The target was a BrnT family toxin from Spirochaetota. Its binding site combined exposed strands with neighbouring helices and loops, offering both hydrophobic and charged surfaces to a nanobody (VHH).

Target sequence: MGRTIVSVDGCFEWDEEKAIANQKKHGIAFEKVLPVLLDPRKLEFHDAMHSDYEEWYITIGNASQRTVLLVIVCSTERDGRTRLISARLASRIEEGIYYGK

Starting nanobody: EVQLVESGGRLVRTGGSLRLSCAASGRTDSNWLMGWFRQAPGKEREVVAAIRVSTGRTWHADFVKGRFTISRDNAKNTVYLQMNSLKPEDTAVYYCAADDYDEDGSDVKEYWGQGTQVTVSS

The two are predicted to dock like this:
Amino acid sequence: MGRTIVSVDGCFEWDEEKAIANQKKHGIAFEKVLPVLLDPRKLEFHDAMHSDYEEWYITIGNASQRTVLLVIVCSTERDGRTRLISARLASRIEEGIYYGK
Amino acid sequence: EVQLVESGGRLVRTGGSLRLSCAASGRTDSNWLMGWFRQAPGKEREVVAAIRVSTGRTWHADFVKGRFTISRDNAKNTVYLQMNSLKPEDTAVYYCAADDYDEDGSDVKEYWGQGTQVTVSS
Repeated sequence: MGRTIVSVDGCFEWDEEKAIANQKKHGIAFEKVLPVLLDPRKLEFHDAMHSDYEEWYITIGNASQRTVLLVIVCSTERDGRTRLISARLASRIEEGIYYGK
Repeated sequence: EVQLVESGGRLVRTGGSLRLSCAASGRTDSNWLMGWFRQAPGKEREVVAAIRVSTGRTWHADFVKGRFTISRDNAKNTVYLQMNSLKPEDTAVYYCAADDYDEDGSDVKEYWGQGTQVTVSS
């Protein structure tokens, strides 16, 4: 468990060691997925299985303004900021749900 | 390992009904997203419907809304696609797909069935 990193605008945070692990595993930097959380077409789901003591959300959205890059971001709310937990590319089913709305 | 086996595809007349089944074997956890895709000749594979197996929450593509319904039977590890008011343009190979998520959704393993042919005649 590493330090908490806070985004430049102060609205997002994440664990430094989890961000490094996520980059190695999925090739996705947490800094690059912040647009997903601002995507006006994003889909957000409350994850009841993880929400016994924290509200967990799974968000699908486009992480890129120039090329469509659908990313799944797992996040929670902590102390007035959105804390990023993980990020990965969308699966074929998730992509289909995003575009079929 | 997880295997998905579709069944129920056949020839049916326009206006008819058909139920497809997708049996999942080797599944060890309930937090899966499952869905049906179809691929008509010369076209790209497209999502038809999806269901979150743990909650039963569903999604249906606009082009099948009101005609097709995805459902589940968790005791049998089976997902269904009920297809009503079938049209010739519904002719396709229908594929079952599943996303196996880890605990926090940070990983996904995608599984696909072999497909079942649905043919809707005039």

All structures and binding effects described here were predicted by computation, with no experimental measurements. Residues are numbered sequentially along each chain, not by an antibody scheme.

In the starting model, the nanobody's Leu33, Phe37, Ala50, Trp59, Ala97 and Trp112 surrounded the target helix bearing Arg92, Ile93 and Ile97. The third binding loop, CDR3, reached across to target Lys25, His26, His50, Trp56 and Arg88. Each candidate was built from the running best, initially this design, and compared with it.

The substitution p.Glu103Pro, in CDR3, left predicted affinity about the same. Glutamate had rested against target His50 and formed a backbone hydrogen bond with it, whereas proline only grazed target Met49 and His50. Binder Glu110 gained a hydrogen bond to the backbone of target Arg92, possibly offsetting the loss. The starting design was kept.

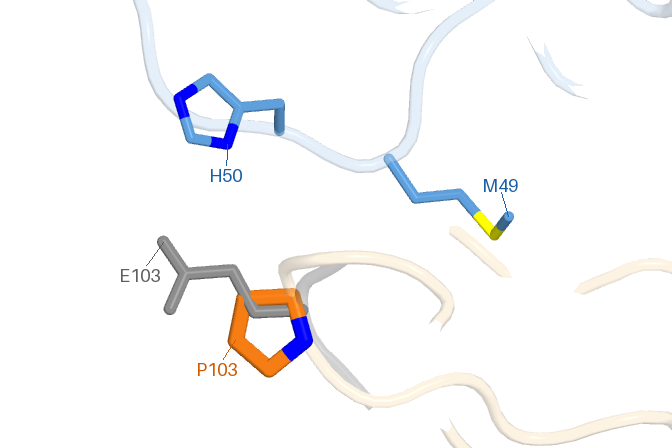
The p.Glu103Pro substitution beside target Met49 and His50, with the old side chain in gray, the new one in orange and target residues in blue. Dashes in these pictures mark polar contacts in a single prediction; the text follows the consensus of the predictions, so the two can differ.

With p.Gly35Asp, in CDR1, predicted affinity decreased sharply. Glycine had lain just within reach of target Ile93, and no reliable complex could be modelled with aspartate. A charged side chain probably fitted poorly so near a hydrophobic surface, and it was not retained.

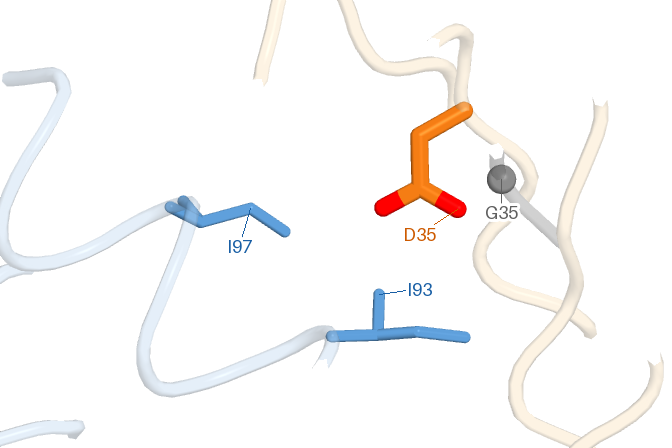
The p.Gly35Asp substitution with target Ile93 and Ile97.

The candidate p.Glu103Ala came out ahead in the prediction and became the running best. Alanine gave up the contacts with target His50 and made no lasting ones of its own. Elsewhere, binder Glu110 bonded to the backbone of target Arg92, and binder Arg45 no longer sat near that arginine's like charge. Reduced repulsion may have helped, but the local contacts did not explain why alanine outperformed proline.

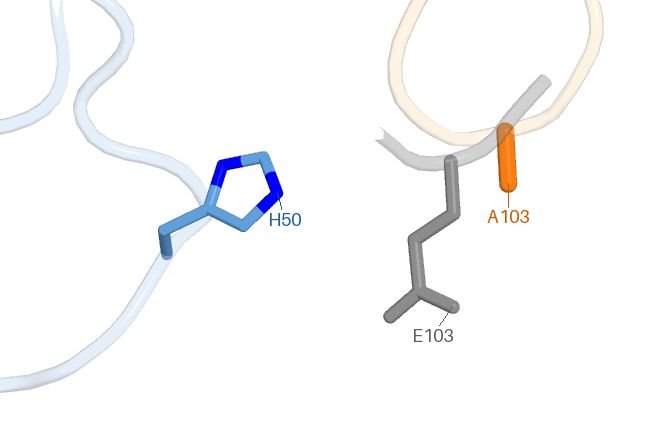
The p.Glu103Ala substitution with target His50.

At the base of CDR3, p.Ala97Tyr was predicted to diminish binding greatly. Alanine had fitted against target Ile93. Tyrosine touched both Ile93 and Arg92 and hydrogen-bonded to the latter's backbone, while binder Ala50 also reached Ile93. These added contacts did not account for the result, though the large ring may have strained a closely fitted region. Alanine stayed.

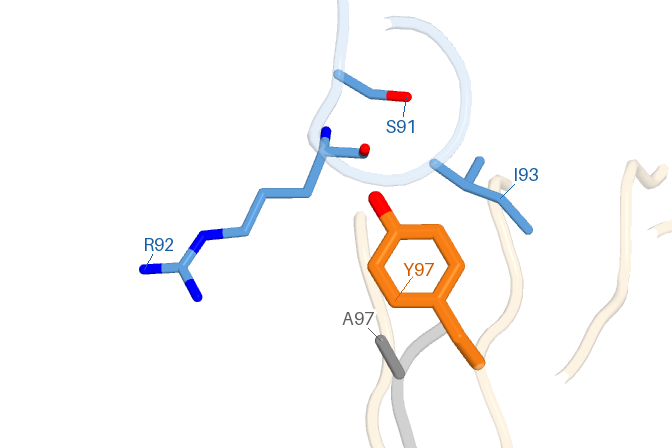
The p.Ala97Tyr substitution with target Ser91, Arg92 and Ile93.

Combining p.Gly105Ile, p.Val108Gly and p.Glu110Gly in CDR3 had a strongly negative predicted effect. Target Arg88 lost both its backbone hydrogen bond with binder Gly105 and its packing against Val108, and Glu110's contacts with target Ser91 and Arg92 largely vanished. The new Ile105 merely brushed target Lys25. The nanobody shifted, gaining a salt bridge from Asp99 to target Arg92 but losing the bond from Tyr101 to target Glu94. The new glycines may also have loosened the loop. No single substitution could be blamed, and all were dropped.

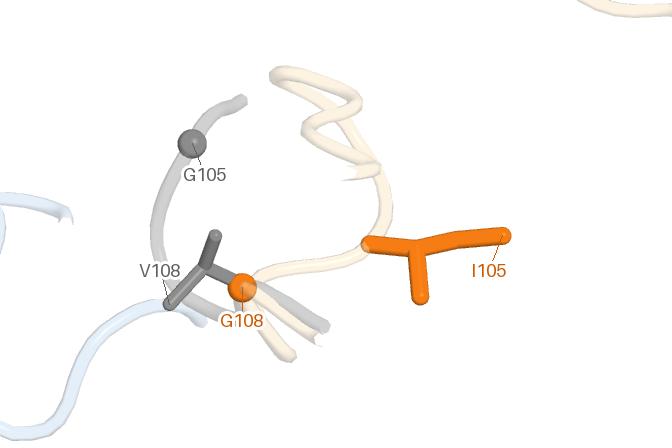
The p.Gly105Ile and p.Val108Gly substitutions, with the old binder superimposed on the new pose and no target residue near enough to draw.

A candidate carrying p.Gly105Gln, p.Ser106Asp and p.Glu110Tyr was far less likely to bind, by the model. The original residues had made hydrogen bonds involving backbone atoms with target Arg88, His26 and Arg92, respectively. The altered nanobody had no dependable placement, so its contacts could not be read. Disturbing several CDR3 attachments together was a plausible cause, and the running best stood.

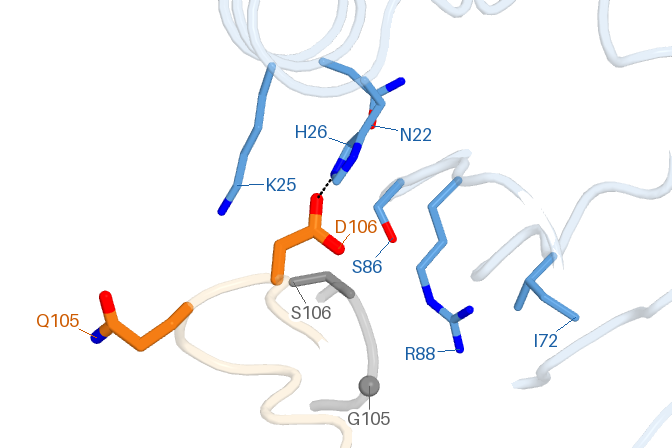
The p.Ser106Asp and p.Gly105Gln substitutions with target Asn22, Lys25, His26, Ile72, Ser86 and Arg88.

Together, p.Met34Val, p.Ala98Val and p.Glu110Asp came out behind in the prediction and were set aside. Positions 34 in CDR1 and 98 in CDR3 had only marginal contact with target Ile93, before and after. Aspartate, one carbon shorter than glutamate, no longer held target Ser91 or Arg92. Binder Gly105 also lost its backbone bond to target Arg88, although Ala103 gained one to target His50. Shorter reach at 110 could have mattered, but it was not tested alone.

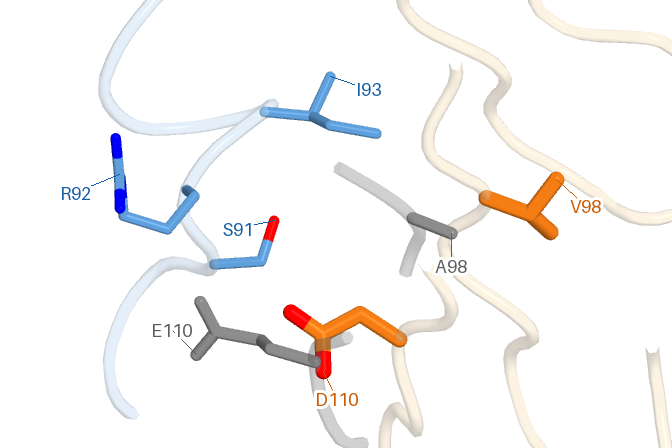
The p.Glu110Asp and p.Ala98Val substitutions with target Ser91, Arg92 and Ile93.

The CDR3 substitution p.Gly105Tyr was predicted to boost binding. Glycine had offered only a backbone hydrogen bond to target Arg88. Tyrosine preserved it, settled against target Asp47, His50, Ile58 and Cys74, and hydrogen-bonded to Asp47. Its neighbours Ala103 and Asp104 gained backbone bonds to target His50 and Ser86, respectively. The ring appeared to fill unused space over the target's strands, burying hydrophobic surface and seating the loop more closely. This candidate became the running best.

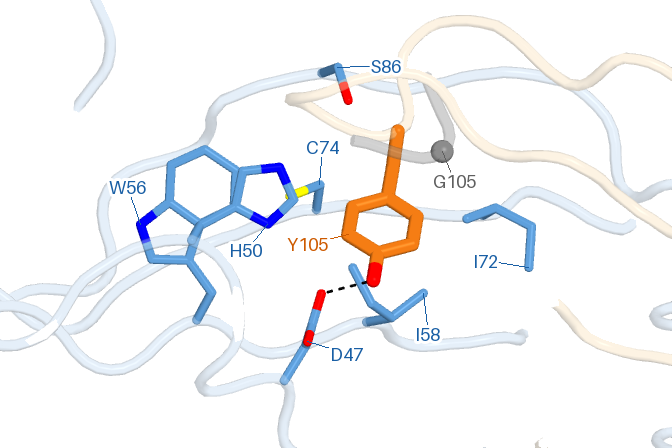
The p.Gly105Tyr substitution with target Asp47, His50, Trp56, Ile58, Ile72, Cys74 and Ser86.

When p.Ala50Leu, p.Ala98Phe and p.Ser106Ile were introduced together, predicted affinity decreased steeply. Ala50 in CDR2 had touched target Ile97, while in CDR3 Ala98 had skimmed target Ile93 and Ser106 had made a backbone bond to target His26. No credible bound arrangement emerged afterwards. Every replacement added bulk, which suggested crowding without showing where, and none was kept.

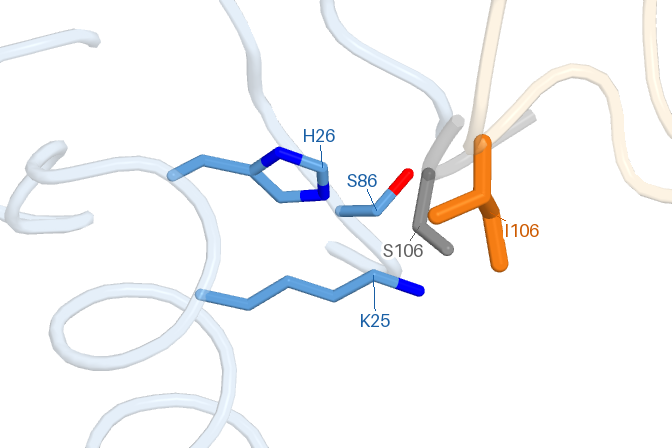
The p.Ser106Ile substitution with target Lys25, His26 and Ser86.

For p.Asn31Ile, p.Tyr101Val and p.Ala103Glu, the combined predicted effect was positive. In CDR1, position 31 lost its contact with target Met49. In CDR3, Val101 gave up tyrosine's packing and hydrogen bond with target Glu94 and only grazed Arg88, while the restored Glu103 kept the backbone bond to target His50. Binder Ala50 lost contact with target Ile97, and Tyr105 lost its bond to target Asp47.

The gains appeared at an unchanged residue, binder Trp32, which now lay against target Phe45 and Ile58 and hydrogen-bonded to Glu94. The substitutions may have let this large ring settle into the interface, though none could be credited individually. All three entered the running best.

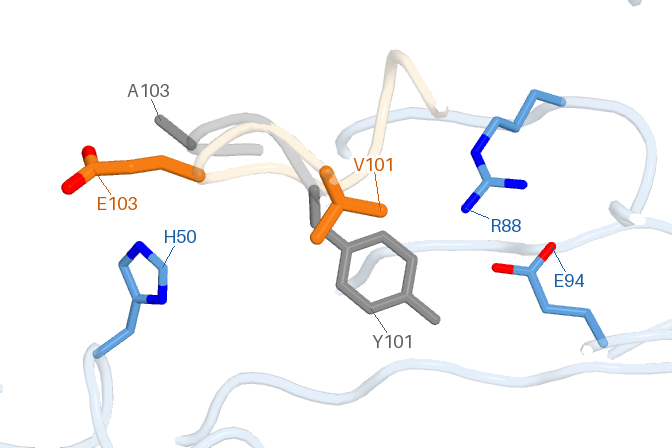
The p.Ala103Glu and p.Tyr101Val substitutions with target His50, Arg88 and Glu94.

The candidate p.Glu103His came out about level in the prediction and was not adopted. Histidine maintained the backbone bond to target His50, and binder Tyr105 regained its bond to target Asp47. A bond made through the main chain can survive a change of side chain, which probably contributed to this tolerance.

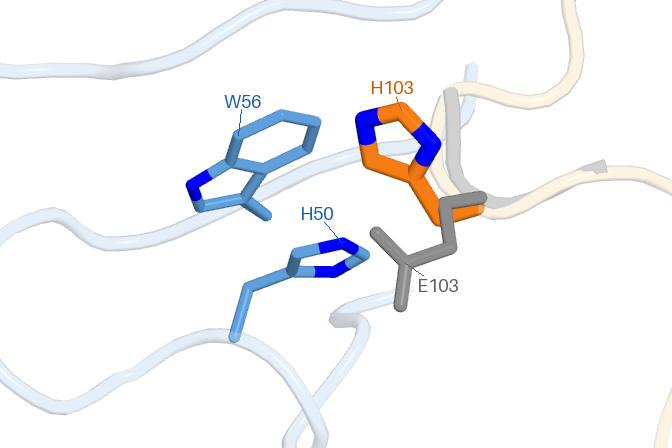
The p.Glu103His substitution with target His50 and Trp56.

At the same position, p.Glu103Tyr had an essentially neutral predicted effect. Tyrosine kept the backbone bond, added another hydrogen bond to target His50, and leaned on both His50 and Trp56. Binder Tyr105 again bonded to target Asp47. The richer contacts brought no clear advantage, perhaps because they displaced similarly favorable interactions with water. Glu103 remained.

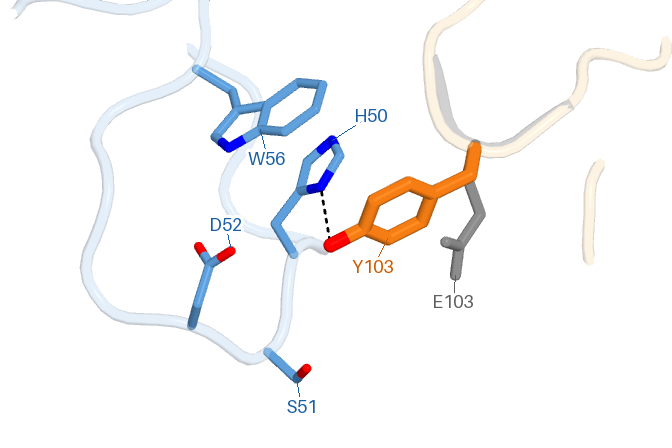
The p.Glu103Tyr substitution with target His50, Ser51, Asp52 and Trp56.

On its own, p.Met34Val in CDR1 made little difference to predicted affinity, and methionine was retained. Either residue scarcely reached target Ile93, although the salt bridge from binder Asp62 to target Lys101 disappeared. This hinted that the earlier setback involving Val34 owed more to its companion substitutions, but the surrounding design had since changed.

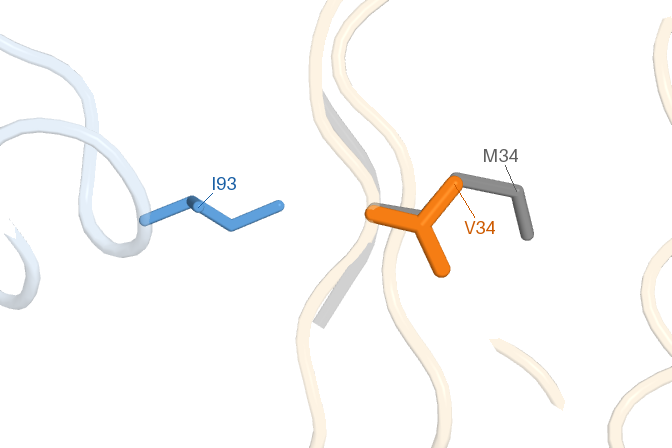
The p.Met34Val substitution with target Ile93.

With p.Asp107Thr in CDR3, the nanobody was about as likely to bind, by the model. Aspartate's salt bridge to target Lys25 became a hydrogen bond from threonine. A neutral polar partner apparently served this lysine about as well as a charged one, and the running best was unchanged.

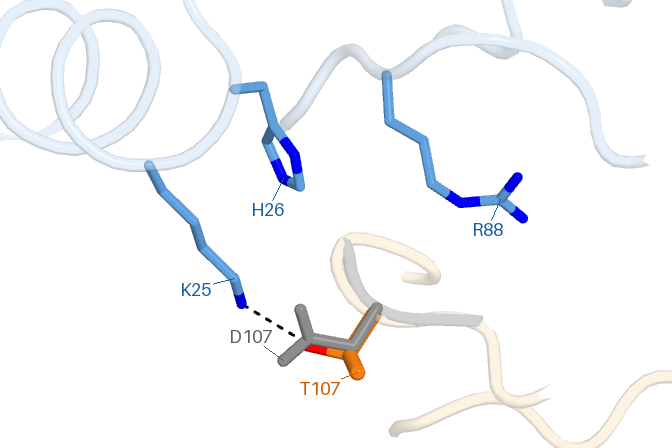
The p.Asp107Thr substitution with target Lys25, His26 and Arg88.

Introducing p.Glu103Asn left predicted binding roughly where it was. The shorter, uncharged asparagine made the same backbone bond to target His50, suggesting that neither glutamate's length nor its charge was needed. The substitution was not carried forward.

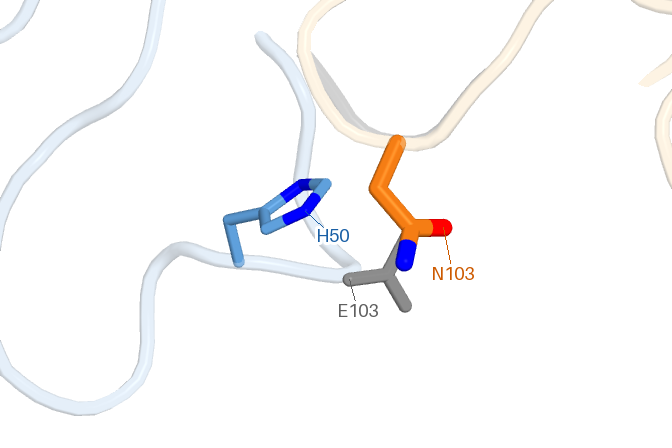
The p.Glu103Asn substitution with target His50.

The candidate p.Asp107Ser roughly tied with the running best in the prediction. Like threonine, serine replaced the salt bridge to target Lys25 with a hydrogen bond, supporting the inference that a small polar side chain sufficed here. Asp107 stayed in place.

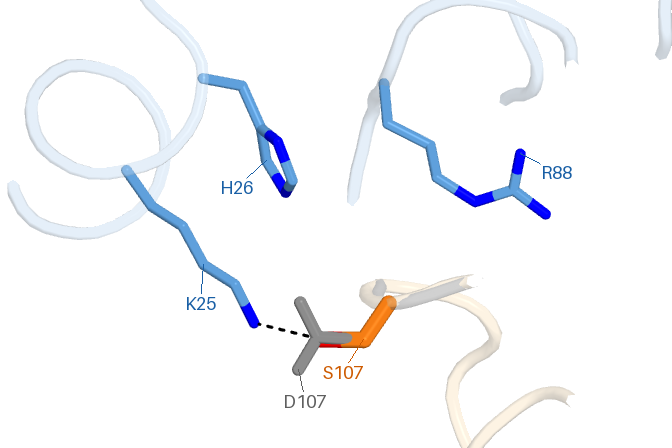
The p.Asp107Ser substitution with target Lys25, His26 and Arg88.

In CDR2, p.Arg52Phe was predicted to diminish binding. Both residues lay against target Phe45, but phenylalanine could not reproduce arginine's hydrogen bond to the backbone of target His46. Binder Ala50, Arg57 and Trp59 gained or exchanged packing partners, while framework residues His60 and Asp62 lost their backbone bond and salt bridge, respectively, with target Lys101. The new packing seemingly failed to compensate for these polar links, and arginine was kept.

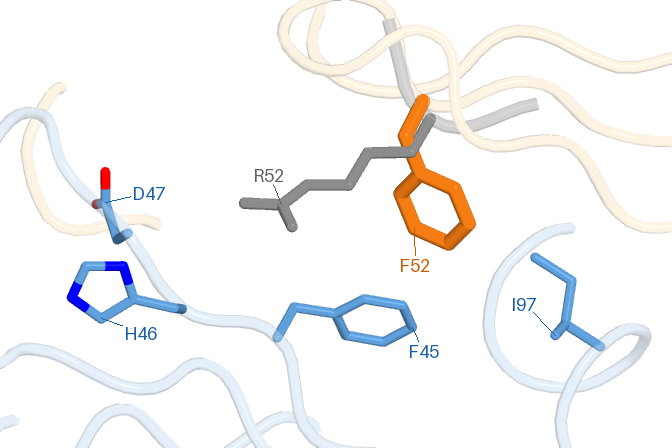
The p.Arg52Phe substitution with target Phe45, His46, Asp47 and Ile97.

The CDR3 combination of p.Asp99Val, p.Asp104Trp and p.Ser106Leu came out far behind in the prediction. Val99 still touched target Ile93 and removed a negative charge near Glu94, but lost the hydrogen bond to Ser91. Trp104 simply repeated aspartate's contacts with target Trp56, Ile85 and Ser86. Leu106 exchanged the backbone bond to target His26 for packing against His26 and Ser86. Binder Glu110 gained contacts with target Ser91 and Ile93, while Phe37 parted from target Arg92. Trading hydrogen bonds for hydrophobic bulk may have been costly, though the individual effects were unresolved. The set was discarded.

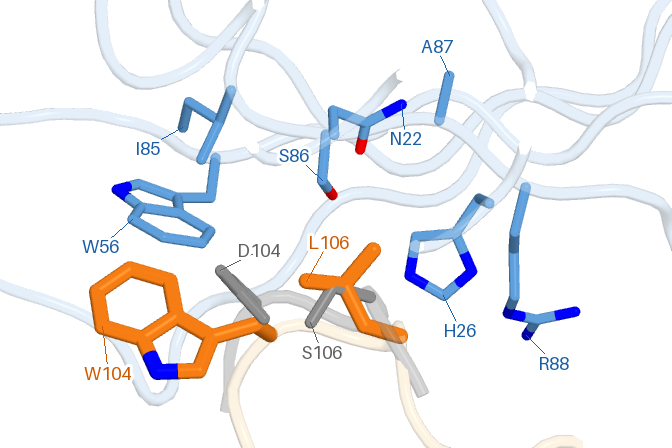
The p.Asp104Trp and p.Ser106Leu substitutions with target Asn22, His26, Trp56, Ile85, Ser86, Ala87 and Arg88.

Removing a hydroxyl through p.Tyr105Phe left predicted affinity essentially unchanged. Phenylalanine retained the contact with target Ile58 and the backbone bond to Arg88, but no longer rested on Asp47 or Cys74. Binder Trp32 also lost contact with target Ile58. The aromatic ring therefore seemed to matter more than the hydroxyl. Tyrosine was retained.

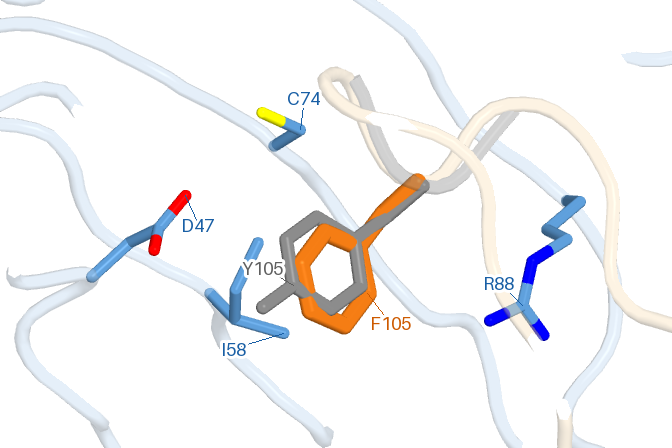
The p.Tyr105Phe substitution with target Asp47, Ile58, Cys74 and Arg88.

The best design overall carried p.Asn31Ile, p.Tyr101Val and p.Gly105Tyr, with position 103 back at its original glutamate. It came out far ahead of the start in the prediction, and its interface was modelled with confidence.

Final nanobody: EVQLVESGGRLVRTGGSLRLSCAASGRTDSIWLMGWFRQAPGKEREVVAAIRVSTGRTWHADFVKGRFTISRDNAKNTVYLQMNSLKPEDTAVYYCAADDVDEDYSDVKEYWGQGTQVTVSS

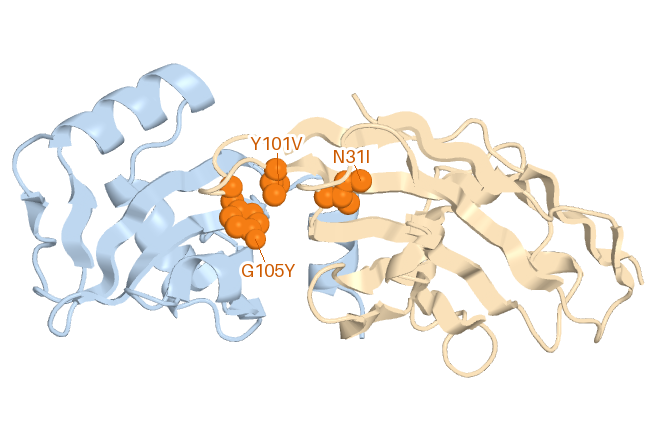
The whole final complex, with the target in pale blue, the binder in pale orange and side chains that differ from the start as orange spheres.

Against this target, the predictions favored an aromatic residue at binder position 105, either tyrosine or phenylalanine, covering target Ile58 while keeping the backbone bond to Arg88. They also favored Ile31 and Val101, tested only in combination, with Trp32 engaging target Phe45 and Glu94. Position 52 did better with arginine, which could both pack and hydrogen-bond, than with phenylalanine.

Binder Leu33, Phe37, Trp59 and Trp112 supplied hydrophobic cover for the target helix running from Arg92 to Ile97, while Asp99, Asp104, Ser106, Val108 and Glu110 held CDR3 along the site. Position 103 accepted varied side chains, and 107 accepted small polar ones with or without charge. The predictions argued against aspartate at 35 and a large ring at 97, both beside target Ile93, and against combinations that stripped CDR3 of its hydrogen bonds or enlarged several small interface residues at once.